# Shaping an antibody against S-ribosylhomocysteine lyase

The target, bacterial S-ribosylhomocysteine lyase (possibly only part of the protein): MEKIASFQVNHKKLNRGIYVSRFDEINGNYITTFDVRMKLPNREPVINIAELHTIEHLGATFLRNHPTKKDDIIYFGPMGCRTGFYLILKGKLESKDIVELMKEMFNFIK

The starting antibody Fv: VH: EVQLLESGGDLIQPGGSLRLSCAASGVLFRILILSWVRQAPGKGLEWVSIIYVPGETFYADSVKGRFTISRDNSKNTLYLQMHSLRAEDTAVYYCARVRPSGYMDVWGKGTTVTVSS VL: DIVMTQSPSFLSASVGDRVTITCRASQGIYIYVAWYQQKPGKAPKLLIQAASTLQSGVPSRFSGSGSGTEFTLTISSLQPEDFATYYCQQHFDTPSTFGQGTKVEIK

Backbone model:
């Protein structure tokens, strides 16, 4: 049932980017969890706390109001380690499926 | 909507152990950020611990090394395992849903832990 | 840790009064203050988050303001059901910290 988080969790090889961290199946429907990594673990300072709050607030606002994806967004929130965010979407997806959504979101935030 | 219900509070002697539970309903449990907050008799609110999606944990210095927060997604239940209890741990313990920006919008009713010799 | 200091610790007021409670942070926290109401024997209830955003179902007589290090909760016309203790919370950084509380009594 649970799949493939192992793609994404090798700390020694984590880079900035968008990674699938897990799939879940709930009542025959899939959901996909993405790590949206913005800082390299152990190589860069974590996201400044004020920036973390700004990204969370504006990112959630953008996603909640997205013209085609808003009903597919299950969760958007910061990592406890402050190196990025988790995004959870309906469907069985790959990282490439959300690249444009993330570009749009970060353009909205700036 | 989201409802939280704590249980497991008891009277216990110093040095003892106790596990608190918080049952969640009305929500997909695995997307919750959850926290324990306690309130000693006649005192204010004190943050104790938090567990993030997908499971990073943090603790107040006063409980670090003695308390462990955990969750069982199959049972929709948050836990606080307490060891080496002290008189100053006497409090009502609340579980709360934490929104991504850090405020707590849903609270359980609390469960009372009394540590006395 | 970010220290939150509330004042006053206690106040007594009449129904219909305007009540103001102040919370001061030991460092700048932008707008990231929440306010909670707690009645005896009950869990806290969220009133306001991000300094001024009123939660759904909270009466409009409650309002919040402030940024940086100074924040206020205002009750524009105190009602009998507003007898409670009020807490501020910084939700800017972990560990999240609370003010010591302000007990409001209705005379």
């Amino acid at each position: 049932m649970e799949k493939i988080a192992s793609f994404q969790v090798n700390h020694k090889k984590l880079n900035r980017g968008i990674y699938v961290s897990r799939f879940d199946e709930i009542n025959g429907n899939y959901i996909t969890t993405f790590d949206v990594r913005m800082k390299l673990p152990n190589r860069e300072p974590v996201i400044n706390i004020a920036e973390l709050h700004t990204i969370e607030h504006l990112g959630a606002t953008f996603l909640r109001n997205h013209p085609t994806k808003k009903d597919d967004i299950i969760y958007f929130g910061p990592m406890g380690c402050r190196t990025g965010f988790y995004l959870i979407l309906k469907g069985k997806l790959e990282s490439k499926d959300i690249v444009e959504l993330m570009k749009e979101m970060f353009n909205f935030i700036k | 909507e989201v409802q939280l219900l704590e249980s497991g509070g008891d009277l216990i002697q110093p040095g003892g152990s106790l596990r608190l539970s918080c049952a969640a309903s009305g929500v997909l449990f695995r997307i919750l950020i959850l926290s324990w907050v306690r309130q000693a008799p006649g005192k204010g609110l004190e943050w104790v611990s938090i567990i993030y999606v997908p499971g990073e944990t943090f603790y107040a210095d006063s409980v670090k090394g003695r308390f462990t927060i955990s969750r069982d997604n199959s049972k929709n239940t948050l836990y606080l395992q307490m060891h080496s209890l002290r008189a100053e741990d006497t409090a009502v313990y609340y579980c709360a849903r934490v929104r991504p920006s850090g405020y707590m919008d849903v609270w359980g009713k609390g469960t009372t832990v009394t540590v006395s010799s | 840790d970010i220290v939150m200091t509330q004042s006053p610790s206690f106040l007594s007021a009449s129904v219909g009064d305007r009540v103001t409670i102040t919370c001061r942070a030991s460092q700048g926290i932008y707008i990231y203050v929440a306010w909670y109401q707690q009645k005896p024997g009950k869990a806290p209830k969220l009133l306001i988050q991000a300094a001024s955003t009123l939660q759904s179902g909270v009466p409009s007589r409650f309002s919040g303001s402030g940024s940086g290090t100074e924040f206020t909760l205002t009750i524009s016309s105190l009602q009998p059901e507003d007898f409670a203790t009020y807490y501020c919370q910084q939700h800017f950084d972990t560990p999240s910290t609370f003010g010591q509380g302000t007990k409001v009594e209705i005379k």

The site spans a helix carrying Ile49, Ala50, His53 and Glu56, strands bearing Arg22, Asp24, Tyr75 and Tyr86, and a loop running from Met79 to Arg82. Antibody residues take the prefix H: or L: for the heavy or light chain, and unprefixed residues belong to the target. Numbering is sequential along each chain shown rather than following an antibody scheme.

All structures and binding effects here are computed, and only experiments could confirm them. Each design is made from the running best and compared with it.

## The heavy chain and the target's strands

What happens when H:p.Ile31Ala is paired with H:p.Pro54Leu? H:Ile31, in CDR-H1, rests against Tyr75, and H:Pro54, in CDR-H2, lies against Tyr86.

Result: Predicted binding is improved, and both mutations enter the running best. H:Ala31 still touches Tyr75, H:Leu54 reaches Thr33 as well as Tyr86, and H:Leu28 now meets Ile74. Leucine may cover the strands better than proline, or alanine may let its loop settle closer, but the pairing hides which matters.

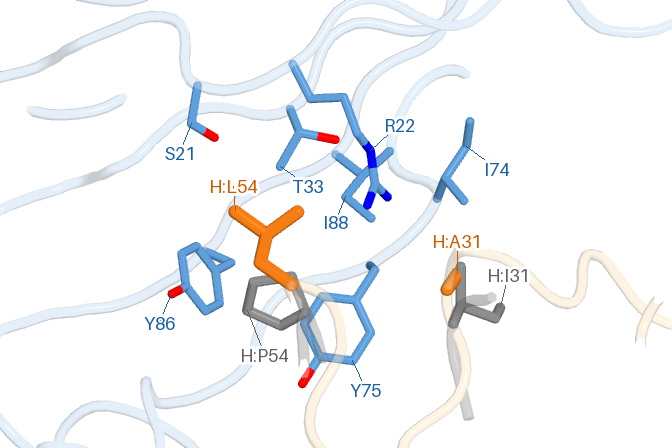
H:p.Ile31Ala and H:p.Pro54Leu near Thr33, Tyr75 and Tyr86, with old side chains gray, new ones orange and target residues blue. Only one of the repeated predictions is pictured each time, with dashes for its possible hydrogen bonds; a bond that most other predictions lack is treated as absent in the text.

How does H:p.Pro100Phe fare together with L:p.Thr94Ile? H:Pro100, in CDR-H3, sits against Glu56, Tyr75 and Gly77, while L:Thr94, in CDR-L3, only grazes Arg82.

Result: The design is a far poorer predicted binder and is dropped. No reliable pose emerges, so there are no new contacts to read. Phenylalanine may be too bulky for proline's niche, though the isoleucine could also contribute.

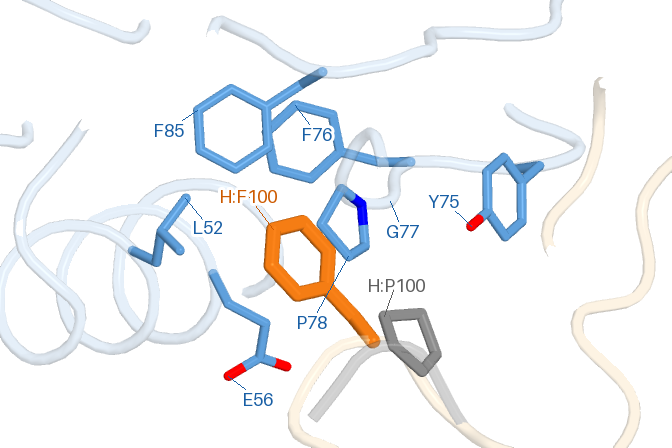
H:p.Pro100Phe beside Glu56, Tyr75 and Gly77.

## The His53 helix and the Gly80 loop

What does a positive charge do in CDR-L1? L:p.Tyr32Lys replaces a tyrosine that lies against His53.

Result: Predicted affinity decreases sharply, and the tyrosine stays. The model cannot place this antibody with confidence. A flexible, charged chain is probably a weak substitute for a broad ring against histidine.

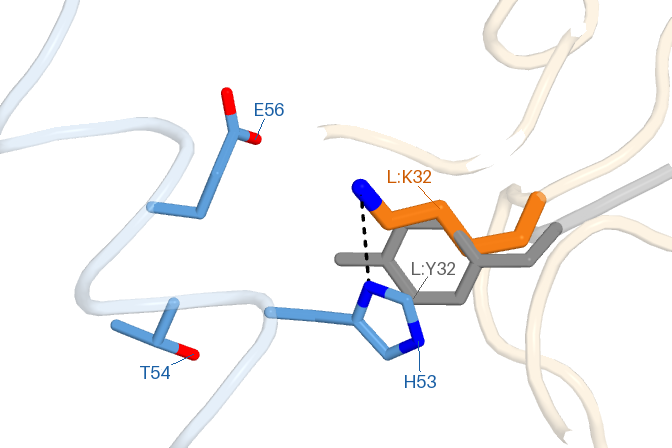
L:p.Tyr32Lys near His53, Thr54 and Glu56.

And what about a different ring? L:p.Tyr32His puts an imidazole where tyrosine meets His53.

Result: The mutation is predicted to destabilize the complex and is set aside. L:His32 still touches His53, and H:Leu28 picks up the target's Ile31. The smaller, more polar ring may preserve only part of what tyrosine provides.

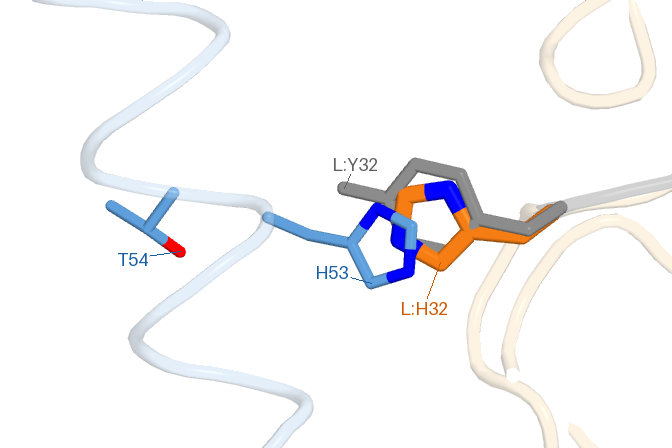
L:p.Tyr32His next to His53 and Thr54.

How does L:p.Thr94Arg behave? The short threonine makes only glancing contact with Arg82.

Result: Predicted affinity increases, and L:Arg94 joins the running best. It hydrogen-bonds to the backbone of Gly80, despite lying near the like charge of Arg82. Elsewhere, H:Leu28 meets Ile31, H:Arg30 settles against Arg22, and H:Glu56 against Tyr86. Arginine is long and rich in hydrogen-bond donors, so reaching the loop's backbone plausibly outweighs the repulsion.

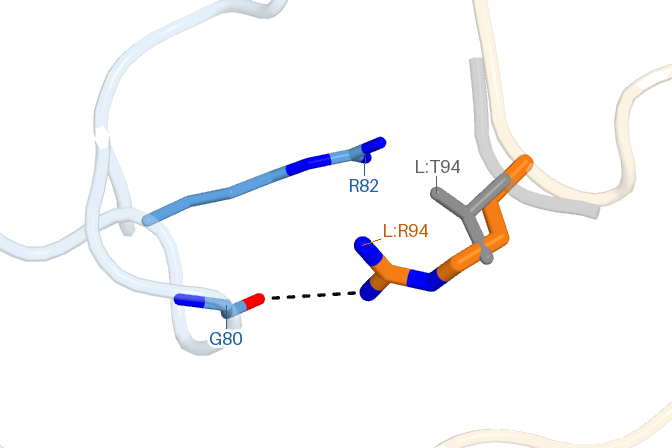
L:p.Thr94Arg beside Gly80 and Arg82.

What follows from reversing that charge? L:p.Arg94Glu puts an acid in place of the arginine that bonds to Gly80 and sits close to Arg82.

Result: Predicted binding is greatly reduced, so arginine remains. L:Glu94 hardly reaches Arg82 and forms no salt bridge. The Gly80 bond is gone, and H:Arg30 loses both its packing and its backbone hydrogen bond with Arg22. Glutamate cannot donate a hydrogen bond to a backbone carbonyl, which seems to matter more here than matching charges.

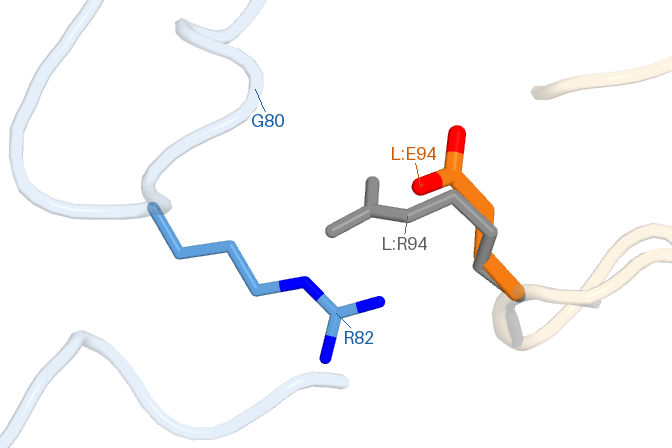
L:p.Arg94Glu with Gly80 and Arg82.

What does a long side chain do in CDR-H3? H:p.Ser101Arg replaces a serine that just brushes His53 and Glu56.

Result: Predicted binding is essentially unchanged, and the running best keeps serine. H:Arg101 lies against His57 without forming a salt bridge to Glu56. The position appears to have room for arginine but little use for it.

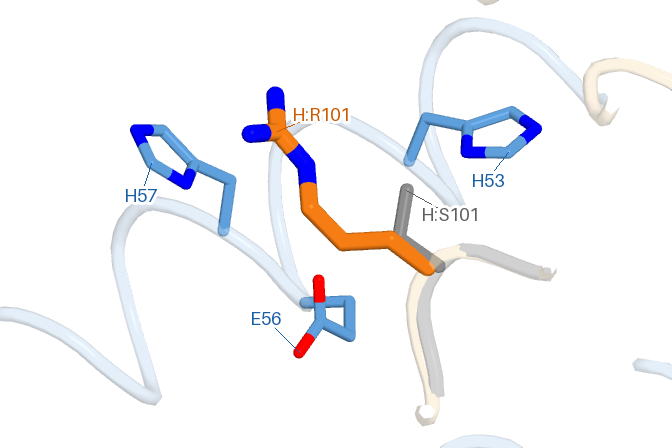
H:p.Ser101Arg near His53, Glu56 and His57.

How do L:p.Tyr32Met and L:p.Arg94Ala work as a pair? The tyrosine contacts His53, and the arginine bonds to Gly80 beside Arg82.

Result: This design is far inferior by the score and is discarded. It yields no trustworthy pose. Methionine lacks a ring and alanine lacks a side-chain donor, so either or both could be responsible.

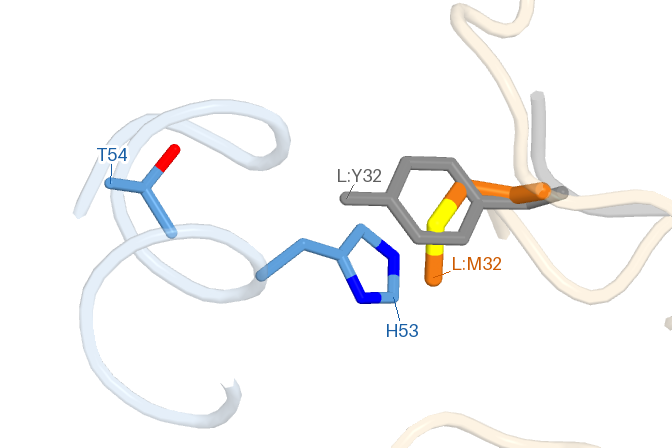
L:p.Tyr32Met near His53 and Thr54.

What comes of combining L:p.Tyr32Trp with L:p.Phe92Lys? L:Tyr32 leans on His53, while L:Phe92 covers Ile49, Ala50 and His53 and hydrogen-bonds to His53 through its backbone.

Result: The pair is predicted to destabilize the complex severely, and neither mutation is kept. L:Trp32 still meets His53. L:Lys92 retains Ile49 and the backbone bond but no longer packs against Ala50 or His53. In the heavy chain, H:Leu28 leaves Ile31 and H:Arg30 leaves Arg22. Lysine probably covers this largely nonpolar patch poorly, although tryptophan's bulk may share the blame.

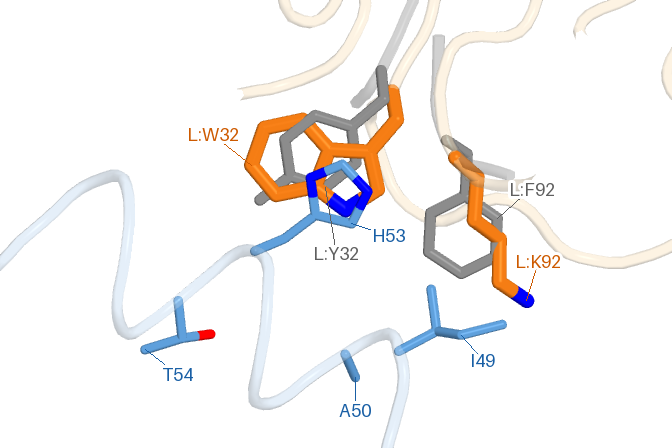
L:p.Tyr32Trp and L:p.Phe92Lys against Ile49, Ala50, His53 and Thr54.

How does a branched, nonpolar side chain compare? L:p.Tyr32Leu exchanges the ring touching His53 for leucine.

Result: A much poorer predicted binder emerges, leaving tyrosine in place. L:Leu32 touches His53, but L:Phe92 slips off Ala50 and H:Arg30 again parts from Arg22. Contact alone is apparently not enough, and tyrosine's size and flat shape may help seat the neighboring loops.

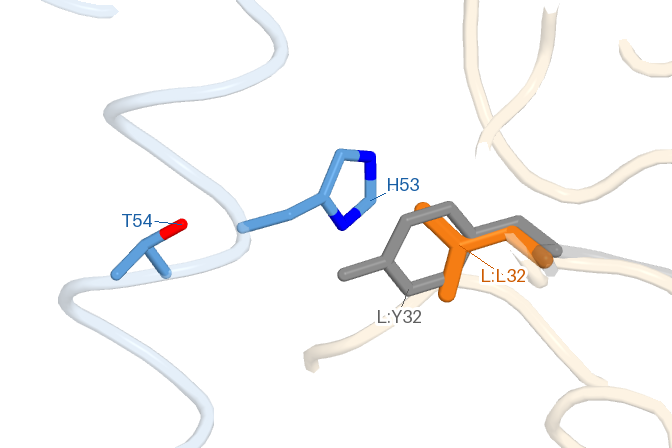
L:p.Tyr32Leu beside His53 and Thr54.

## Around Arg22 and Asp24

What is the effect of H:p.Arg30Leu with H:p.Leu54Met? H:Arg30 forms a salt bridge with Asp24, packs against Arg22, Asp24 and Ile26, and bonds to Arg22 through its backbone. H:Leu54 touches Arg22, Thr33 and Tyr86.

Result: The design is a better predicted binder and becomes the running best. H:Leu30 gives up the salt bridge, keeps the backbone bond and lies against Asp24 and Ile31. H:Met54 adds Gln8 and Ser21 to leucine's contacts, while H:Val53 gains Tyr86 and H:Glu56 gains Met79. Flexible methionine may follow the surface more closely, and removing a positive charge near Arg22 may help, but neither mutation is tested alone.

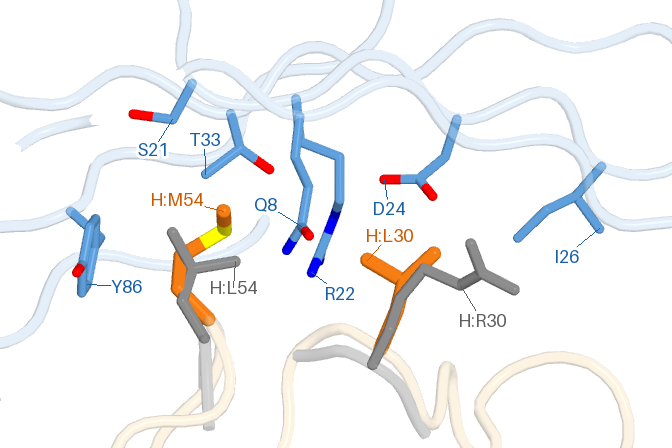
H:p.Arg30Leu and H:p.Leu54Met among Gln8, Ser21, Arg22, Asp24, Thr33 and Tyr86.

What do H:p.Leu28Tyr and H:p.Leu30Ile do together? H:Leu28 rests on Ile31 and Ile74. H:Leu30 touches Asp24 and Ile31, with its backbone bonded to Arg22.

Result: Predicted affinity holds about level, so both leucines stay. The new residues keep the old packing and each adds Ile26, but the backbone bond to Arg22 disappears. Gains and losses may cancel, or this patch may simply accept varied hydrophobic shapes.

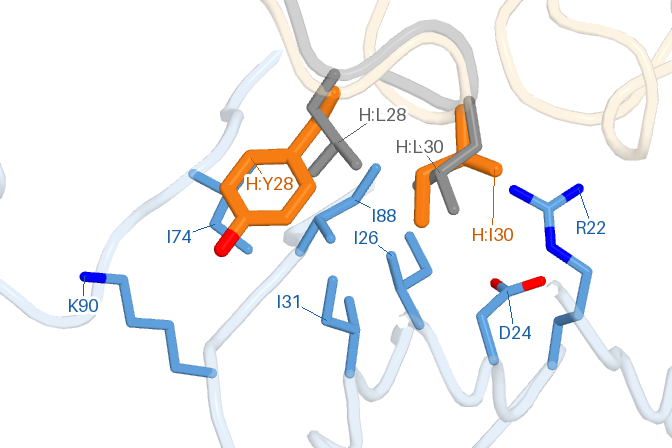
H:p.Leu28Tyr and H:p.Leu30Ile near Arg22, Asp24, Ile26, Ile31 and Ile74.

What about trimming side chains with H:p.Leu30Val and L:p.Tyr30Phe? The leucine contacts Arg22, Asp24 and Ile31, and the tyrosine sits on Ala50.

Result: The score barely moves, and the running best stands. H:Val30 keeps Asp24 and the Arg22 bond but loses Ile31. L:Phe30 still covers Ala50, and H:Glu56 gains packing against Cys81. Neither leucine's extra carbon nor tyrosine's hydroxyl seems essential.

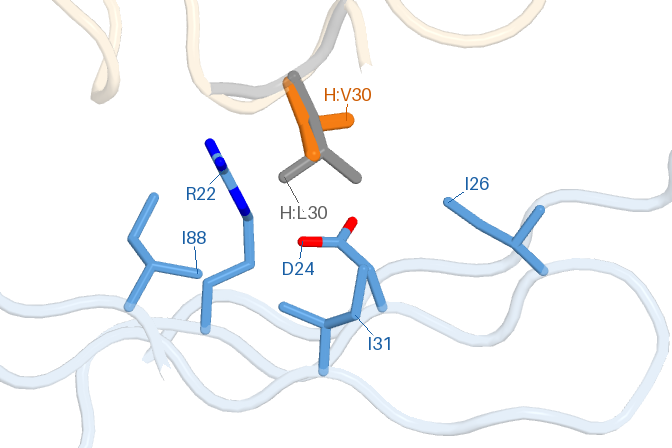
H:p.Leu30Val with Arg22, Asp24, Ile26 and Ile31.

## The CDR-H3 and CDR-L3 loops

How does the complex respond to H:p.Pro100Asp plus L:p.Arg94Ile? The proline nestles against Glu56, Tyr75 and Gly77, and the arginine bonds to Gly80 near Arg82.

Result: Predicted affinity decreases steeply, and both mutations are rejected. H:Asp100 loses Tyr75 and Gly77 and brings its negative charge up against Glu56. L:Ile94 scarcely touches Arg82 and makes no bond to Gly80. H:Ser101 gains a backbone hydrogen bond to Glu56, but H:Glu56 loses Met79 and its bond to the Cys81 backbone. Repulsion and a weakened grip on the loop are both plausible causes.

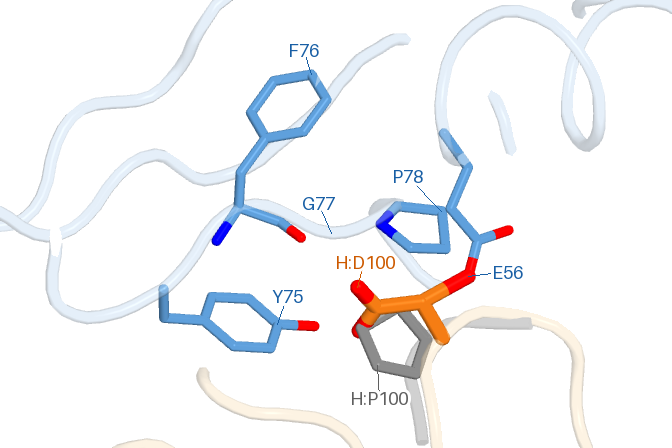
H:p.Pro100Asp beside Glu56, Tyr75 and Gly77.

What does an added hydroxyl do on the helix? L:p.Phe92Tyr alters the ring that covers Ile49, Ala50 and His53.

Result: Predicted binding is about the same, and phenylalanine is retained. L:Tyr92 loses Ala50 but keeps Ile49, His53 and the backbone bond to His53. The shared aromatic ring probably does most of the work.

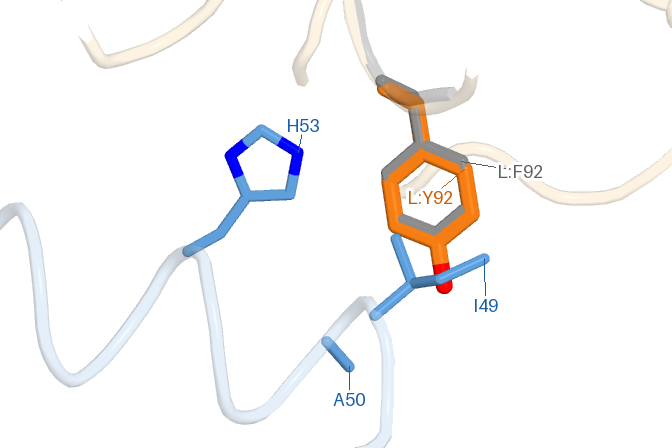
L:p.Phe92Tyr against Ile49, Ala50 and His53.

## The whole interface

The best design overall carries H:p.Arg30Leu, H:p.Ile31Ala, H:p.Pro54Met and L:p.Thr94Arg. It is a far better predicted binder than the starting antibody, and its interface is modelled with confidence.

Its sequence: VH: EVQLLESGGDLIQPGGSLRLSCAASGVLFLALILSWVRQAPGKGLEWVSIIYVMGETFYADSVKGRFTISRDNSKNTLYLQMHSLRAEDTAVYYCARVRPSGYMDVWGKGTTVTVSS VL: DIVMTQSPSFLSASVGDRVTITCRASQGIYIYVAWYQQKPGKAPKLLIQAASTLQSGVPSRFSGSGSGTEFTLTISSLQPEDFATYYCQQHFDRPSTFGQGTKVEIK

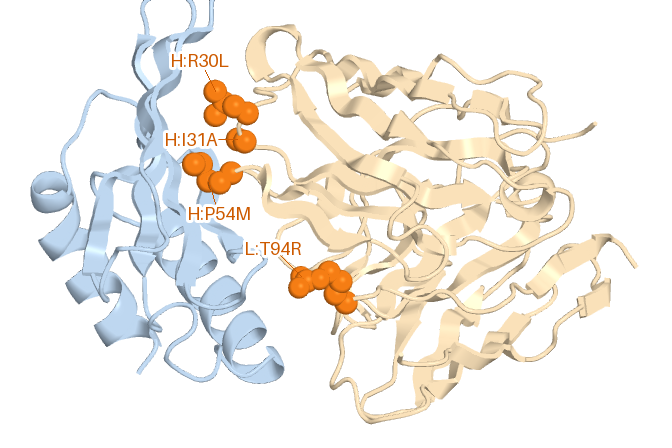
The final complex, with the target pale blue, the antibody pale orange and side chains that differ from the start shown as orange spheres.

On the helix, the predictions favor tyrosine at L:32 against His53, and phenylalanine or tyrosine at L:92. At the Gly80 loop they favor a long hydrogen-bond donor, L:Arg94, alongside H:Glu56 bonding to the loop's backbone and L:Asp93 pairing with Arg82, though those two acids are never varied.

Across the strands, the favored combination has flexible H:Met54, small H:Ala31 and hydrophobic residues at H:28 and H:30, with no apparent need for a salt bridge to Asp24. Compact H:Pro100 suits the space by Glu56, Tyr75 and Gly77, while H:101 and L:30 tolerate the substitutions tried.

The predictions argue against replacing L:Tyr32, or placing an acid at L:94 merely because Arg82 is near. Less certainly, since these mutations come in pairs, they also disfavor lysine at L:92, nonpolar residues at L:94, and a bulky or acidic side chain at H:100.